Interviewer: The target is an F-box associated domain-containing protein from Brassica, perhaps only one domain of it. The binder is a 94-residue minibinder.
Target sequence: MLISKRCVNECVVDDVLYSHDRVMNTLRAYDPNQKSWRVVEGVEELLARTICSDWSYTVRYGGNLALLFRRPGEIWCAEISLERRLGGEIWGKLSGVIRF
Starting binder: MSEEKIRLLLEIVINMFNQAYEAFKNGEFDEDVLAILEIANELFAKLEKYGSEALKRLVKERYKKDPNNKFVTKYFEKRLKDRKSSEKLIKFFQ

The predicted pose of the binder on its target:
């Protein structure tokens, strides 16, 4: 079954559709001109912390992307700033974390 | 936790409930809708832990700003008085 979890792991930031691919454990951005997904660079260490979570939620957060997920005994809300570079690459940078 | 962060996280929770409510209104009941409600309920319970007085004020402000969405904010006001399981969320939409 291809998952219609569009409301859990997808969001739009600055007209770009982003998705947290839980199978490959990547953050990806959709390029509508090439009709393909491009992996967001720079967040691999953050995404490694999501592996044991039973869920993740991706949402727009003040012009950035927020990735929410579970850690033992707590929930993380990780704020990711996004930058398009000249080669068409999209880079993410962890700009803050709320743990609660 | 600063009141600004509580306000932003509350907006995320409200958007999750609104997303689930719109799916419910369209007859789209599935595991994704239930997961969203469970996550939103867990986040709200954590927010109650960090600042129940600030949260109460912010919920009331949100209700005043958006009376057409008062069903969801009314749920939050009731939730603050009586901490119950997420299973009642679906009944609250009915």
């Amino acid at each position: 079954m291809l998952i219609s979890k569009r409301c859990v792991n997808e969001c739009v930031v600055d007209d770009v559709l982003y998705s947290h691919d839980r199978v490959m454990n990547t953050l990806r951005a959709y390029d509508p001109n090439q009709k393909s997904w491009r992996v967001v660079e720079g967040v691999e260490e953050l995404l490694a912390r999501t592996i044991c979570s039973d869920w993740s939620y991706t949402v727009r957060y003040g012009g950035n992307l927020a990735l929410l997920f579970r850690r033992p005994g707590e929930i993380w809300c990780a704020e990711i700033s996004l930058e398009r570079r000249l080669g068409g690459e999209i880079w993410g940078k962890l700009s803050g974390v709320i743990r609660f | 936790m600063s009141e600004e962060k509580i306000r932003l996280l509350l907006e995320i929770v409200i958007n999750m409930f609104n997303q689930a409510y719109e799916a419910f209104k369209n007859g789209e009941f599935d595991e994704d809708v239930l997961a969203i409600l469970e996550i939103a309920n867990e986040l709200f319970a954590k927010l109650e832990k960090y600042g129940s007085e600030a949260l109460k004020r912010l919920v009331k402000e949100r209700y005043k700003k958006d009376p057409n969405n008062k069903f969801v904010t009314k749920y939050f006001e009731k939730r603050l008085k009586d901490r119950k399981s997420s299973e009642k969320l679906i009944k609250f939409f009915q």
How does the starting design sit?

Designer: Its first two helices lie across the target's strands. From helix 1, Leu8 and Ile12 meet the target's Tyr61, Leu9 reaches Cys77, Ile98 and Phe100, and Met16 and Gln19 meet Tyr57. From helix 2, Ile39 covers the target's Trp55, Leu43 and Lys46 reach Ile75 and Phe100, and Glu42 pairs with Arg70. Every gain, loss or tie described here is a computational estimate, not a measurement. The structures are computed too, so real binding remains unknown.

Interviewer: The first variant is E42W + K46L, both on helix 2. How does it do?

Designer: It is expected to hurt, so the baseline stays. Glu42 has a salt bridge with the target's Arg70 and touches Ile75; Trp42 keeps only Ile75. Leu46 holds Phe100 but loses Ile75, as does neighboring Leu43. The lost charge pairing may contribute, but the swaps come together and can't be separated.

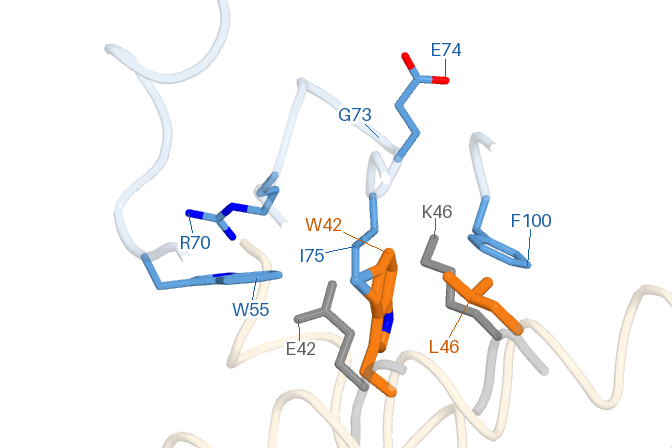
E42W + K46L near the target's Trp55, Arg70, Ile75 and Phe100, with old side chains gray, new ones orange and target residues blue. Throughout, dashed lines are the polar contacts of just the one model drawn; the text follows the consensus of the predictions, so the two can differ.

Interviewer: Next is E28K, in the loop before helix 2. What does reversing that charge do?

Designer: Almost nothing: it is predicted to be tolerated, with no gain to carry forward. Glu28 only grazes the target's Arg6, and Lys28 has no lasting contact. A side chain with so little to do probably has little to lose.

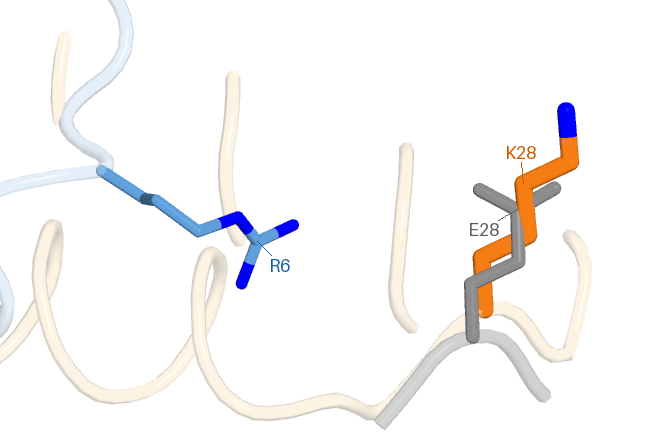
E28K beside the target's Arg6.

Interviewer: What about I36T, a smaller, more polar side chain on helix 2?

Designer: This one outperforms the baseline in silico and replaces it. Ile36 merely brushes the target's Val8, whereas Thr36 hydrogen-bonds to Trp55 and rests on Tyr57. Nearby, Met16 and Ala35 now reach Trp55. There are costs: Glu42 loses its salt bridge with Arg70, and Leu9 and Leu43 each drop a contact. A likely reason for the gain is that threonine offers a hydroxyl where isoleucine has only hydrocarbon.

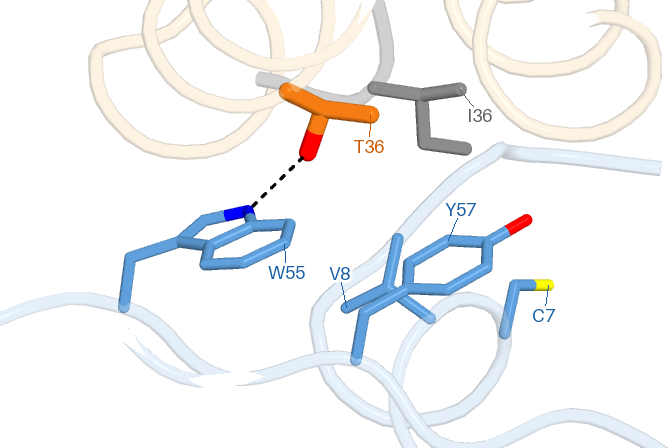
I36T near the target's Val8, Trp55 and Tyr57.

Interviewer: Right beside it, A35V adds bulk facing Trp55. Does that pay?

Designer: Predicted affinity is essentially unchanged, so Ala35 stays. Both alanine and valine rest against the target's Trp55, and no other contact shifts. The extra bulk apparently finds nothing new to touch.

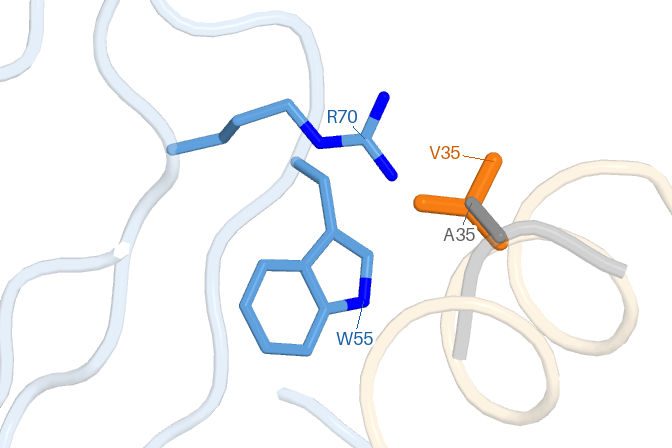
A35V near the target's Trp55 and Arg70.

Interviewer: And V33L, near the start of helix 2?

Designer: The calculation is neutral, and the baseline keeps Val33. That valine has no lasting contact with the target, and the larger Leu33 only skims Val8. Such a marginal touch probably adds little.

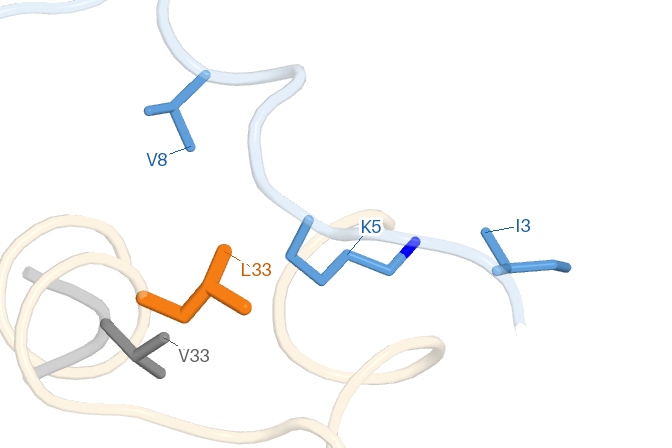
V33L near the target's Ile3, Lys5 and Val8.

Interviewer: Now a pair at the far end of helix 2: L47V + Y50P.

Designer: The pair is disfavored by the calculation and is dropped. Tyr50 rests on the target's Phe100 and Leu47 grazes it; Val47 and Pro50 do neither. Asn15, over on helix 1, also loses a hydrogen bond to Tyr57. Proline fits poorly inside a helix, which may matter here, but the pair doesn't show which swap does the harm.

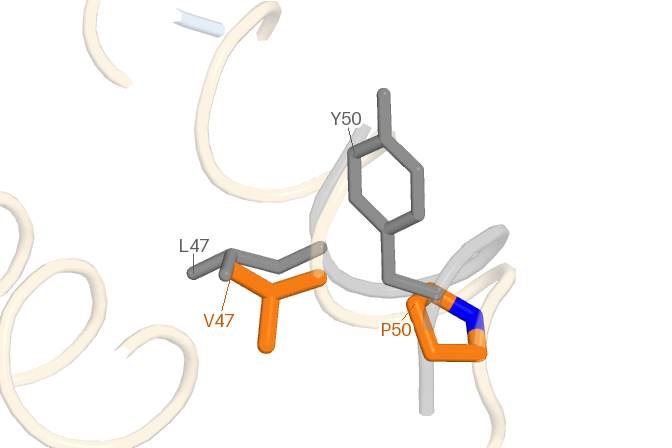
L47V + Y50P, with the old binder laid onto the new pose and no target residue close enough to draw.

Interviewer: Another helix 2 pair, E42N + L47A, makes both side chains smaller. Better or worse?

Designer: Worse: predicted affinity is lower, and neither swap is kept. Glu42 touches the target's Ile75 and Leu47 grazes Phe100, while Asn42 and Ala47 reach nothing steadily. Ile12 also lets go of Val59 and Tyr61. Lys46 gains a hydrogen bond to the backbone of Phe100, evidently not enough to compensate. Shorter side chains probably leave this edge less well covered, though blame can't be divided between them.

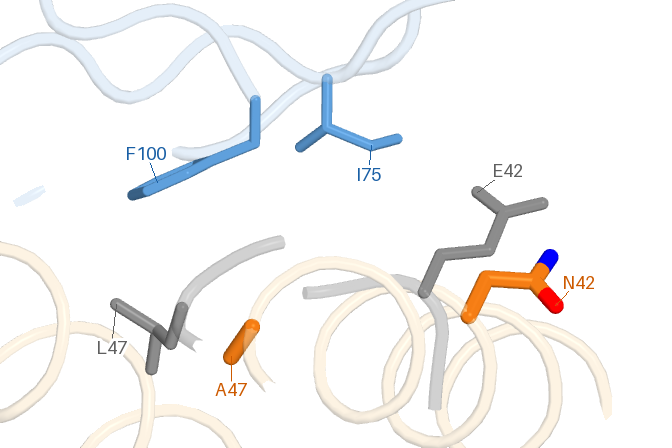
E42N + L47A near the target's Ile75 and Phe100.

Interviewer: Back on helix 1, L8M trades one greasy side chain for another. Does it matter?

Designer: It is predicted to be advantageous, and Met8 joins the baseline. Leu8 covers the target's Tyr61; Met8 covers Tyr61 and reaches Ile98 too. Around it, Leu9 regains Cys77, Glu11 meets Tyr61 and Asp32 meets Val8, while Ile12 gives up Tyr61. Methionine's longer, flexible chain is a plausible reason for the wider reach.

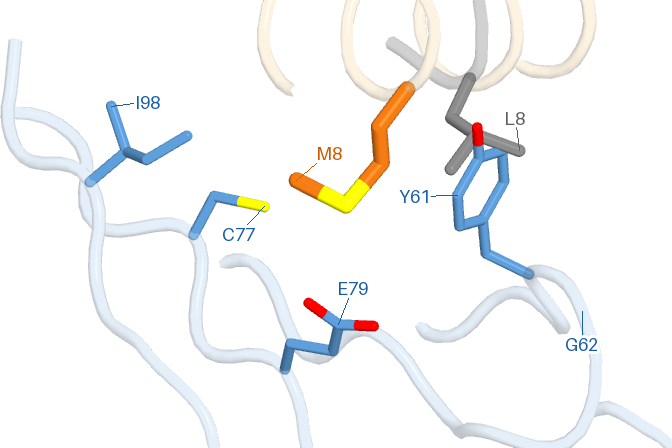
L8M near the target's Tyr61, Cys77, Glu79 and Ile98.

Interviewer: The next variant changes both helices: Q19D + E42F.

Designer: Together they are expected to help, and both are carried forward. Gln19 touches the target's Val8 and Tyr57 and hydrogen-bonds to Tyr57. Asp19 keeps that bond, leaves Val8 and forms a salt bridge with Arg6. Glu42 touches only Ile75, whereas Phe42 covers Ile75 and Phe100. Opposite charges at one site and added nonpolar surface at the other may both contribute, but nothing here tells their shares apart.

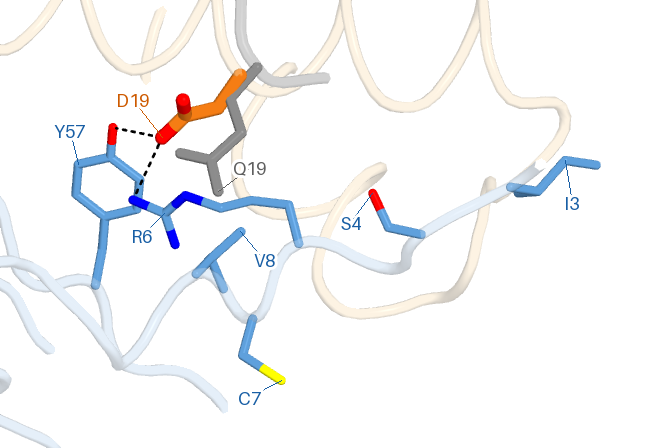
The Q19D half of Q19D + E42F, near the target's Arg6, Val8 and Tyr57.

Interviewer: E4H, near the start of helix 1, removes a negative charge. What follows?

Designer: No real change; the swap is tolerated in silico and Glu4 remains. Glu4 skims the target's Tyr61, and His4 skims both Tyr61 and Glu79. Neither makes a firm contact, which fits the flat result.

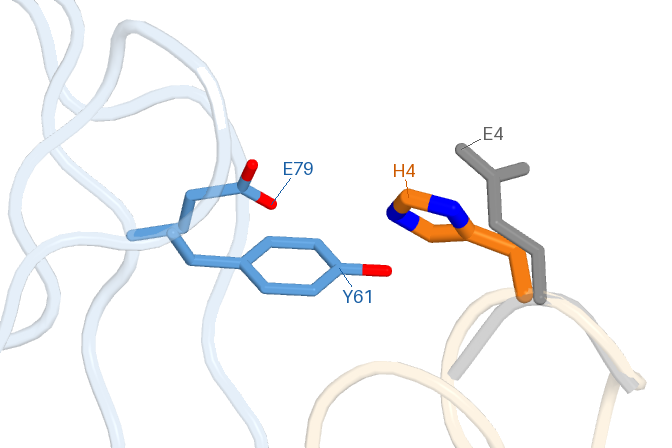
E4H near the target's Tyr61 and Glu79.

Interviewer: D32E keeps the charge but lengthens the side chain. Is that enough to matter?

Designer: Apparently not: the variant comes out level with the baseline, which keeps Asp32. Asp32 has a salt bridge with the target's Arg22. Glu32 gives that up and rests on Val8 instead, and Asp19 loses some contact with Arg6. One possible reading is that the Arg22 pairing carries little weight in the prediction.

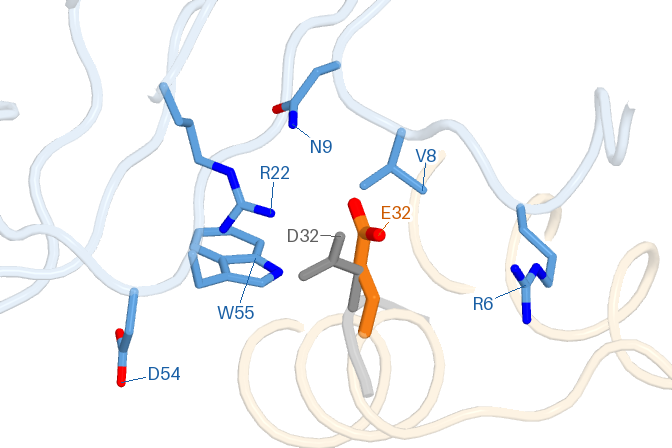
D32E near the target's Arg6, Val8, Arg22 and Trp55.

Interviewer: Position 4 returns in E4R + E11M, which removes two negative charges from helix 1.

Designer: Again there is no meaningful difference, so both glutamates stay. Arg4 forms a salt bridge with the target's Glu79, where Glu4 only skims Tyr61. Met11 keeps Glu11's contact with Tyr61 and adds Val59. The contacts look richer without a predicted payoff, and they don't explain why.

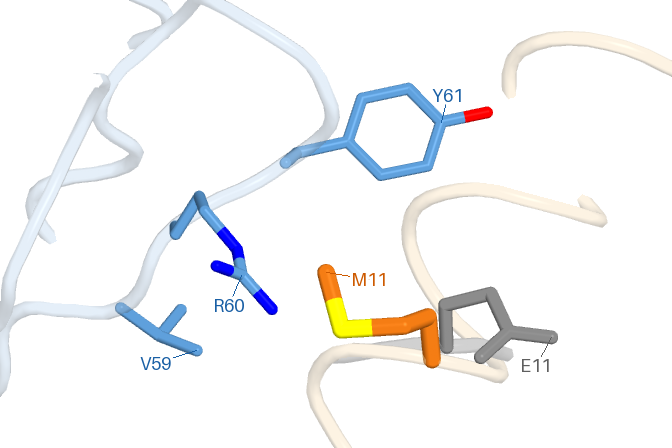
The E11M half of E4R + E11M, near the target's Val59, Arg60 and Tyr61.

Interviewer: N15K puts a positive charge in the middle of helix 1. Does the interface notice?

Designer: Barely, if at all: predicted affinity is about the same and Asn15 is retained. Either residue touches the target's Val59 and hydrogen-bonds to Tyr57 through its own backbone. Since the backbone makes that bond, changing the side chain can plausibly leave it intact.

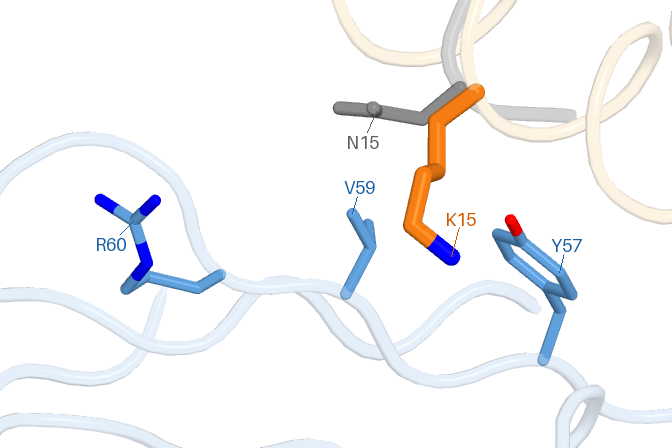
N15K near the target's Tyr57, Val59 and Arg60.

Interviewer: E28H revisits the loop. By now, what does Glu28 do there?

Designer: More than before, yet the swap is still predicted to be neutral, and Glu28 stays. Glu28 now touches the target's Ile3 and Lys5, and its side chain hydrogen-bonds to Lys5's backbone. His28 only grazes Lys5, and Asp30 loses its salt bridge with that lysine. Contacts at this loop edge seem to count for little in the prediction.

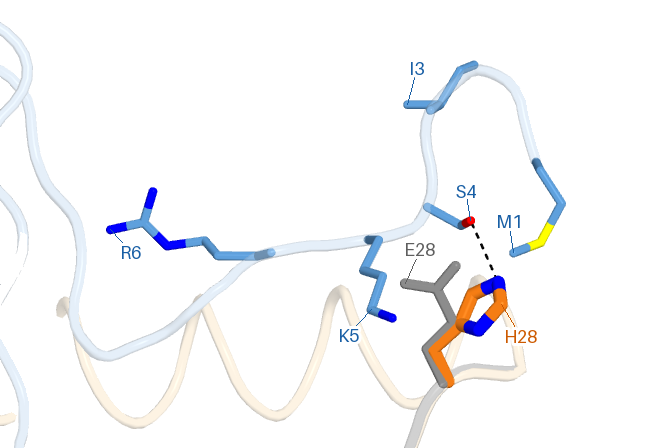
E28H near the target's Ile3, Lys5 and Arg6.

Interviewer: N15D tries the opposite charge at position 15. What happens this time?

Designer: Much the same: neither favored nor disfavored, so Asn15 remains. Asp15 keeps the backbone hydrogen bond to the target's Tyr57 and the contact with Val59. Elsewhere, Asp19 loses its salt bridge with Arg6, and Glu28 loses Lys5. The level result suggests that the Arg6 pairing isn't decisive by itself.

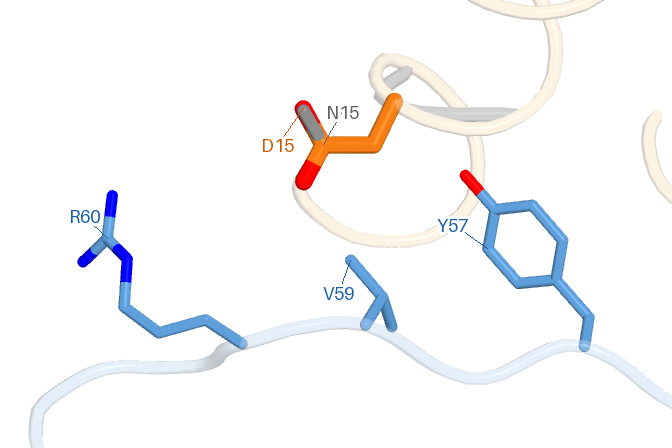
N15D near the target's Tyr57, Val59 and Arg60.

Interviewer: R7Y + L9I alters two nearby residues on helix 1. Where does it land?

Designer: On par with the baseline, which keeps Arg7 and Leu9. Both Arg7 and Tyr7 just graze the target's Tyr61. Ile9 holds Ile98 and Phe100 as Leu9 does, and adds Cys77. Two similar nonpolar side chains seem interchangeable there, at least alongside R7Y.

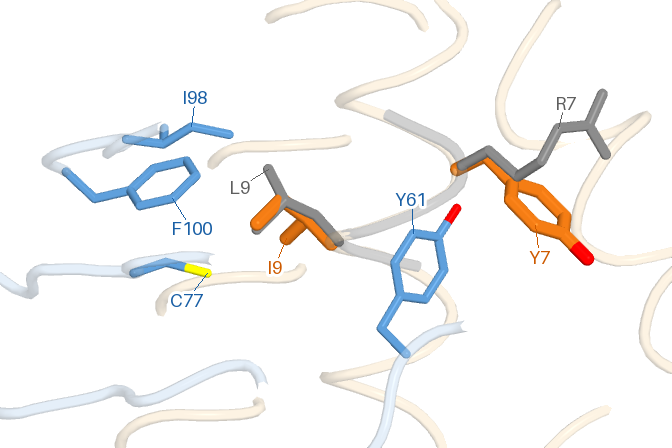
R7Y + L9I near the target's Tyr61, Cys77, Ile98 and Phe100.

Interviewer: I12L is about as conservative as a swap gets. How does it fare?

Designer: Very badly: it is predicted to be severely damaging, and Ile12 stays. Ile12 touches the target's Val59, Ala66 and Leu68; Leu12 trades Ala66 for Tyr61. Salt bridges from Asp19 to Arg6 and from Asp30 to Lys5 vanish too, but each is lost in an earlier variant without a predicted penalty. Leucine's different shape may fit badly, yet the contacts don't account for so large a drop.

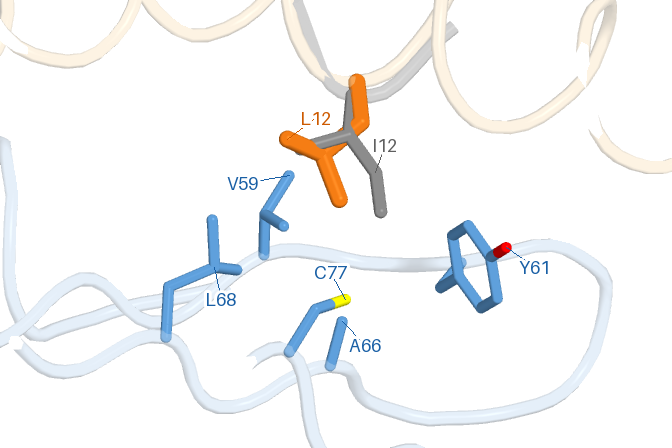
I12L near the target's Val59, Tyr61, Ala66 and Leu68.

Interviewer: So which design stands at the end?

Designer: The best is the baseline carrying I36T, L8M, Q19D and E42F, and it far outperforms the starting design in silico.
Final binder: MSEEKIRMLLEIVINMFNDAYEAFKNGEFDEDVLATLEIANFLFAKLEKYGSEALKRLVKERYKKDPNNKFVTKYFEKRLKDRKSSEKLIKFFQ

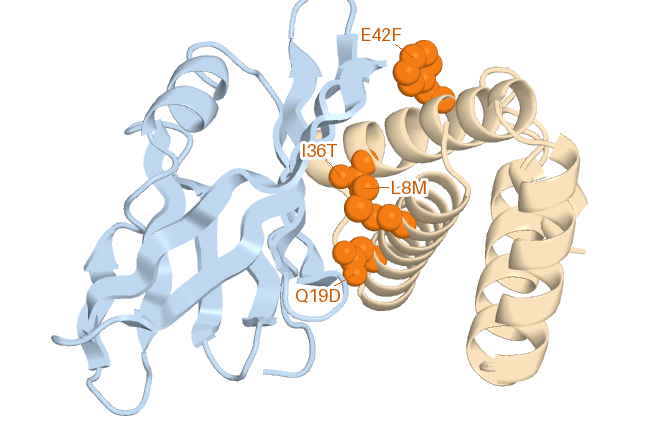
The whole final complex, target pale blue and binder pale orange, with the side chains that differ from the start as orange spheres.

Interviewer: What does this target want from a binder?

Designer: The predictions favor a mostly nonpolar helix 1 face. Position 8 does best with methionine over Tyr61, and position 9 accepts leucine or, paired with R7Y, isoleucine near Ile98 and Phe100. Position 12 should stay isoleucine, as even leucine is expected to cost dearly. Met16 covers Trp55 and Tyr57.

On helix 2, a small hydroxyl side chain suits position 36, beside Trp55 and Tyr57, and Ile39 and Leu43 supply nonpolar cover. Phenylalanine at 42 reaches Ile75 and Phe100, but its benefit is seen only together with Asp19, which faces Arg6. Being aromatic isn't clearly enough at 42, since tryptophan appears in a losing pair.

Positions 4, 15, 28, 32, 33 and 35 tolerate the swaps tried, so they are poor places to expect large predicted gains. What to avoid is trimming 42 and 47 together, or putting proline at 50 with valine at 47; both pairs are expected to weaken binding, though neither reveals which swap is responsible. A further caution is that a new salt bridge at the rim, such as Arg4 with Glu79, doesn't guarantee a better prediction.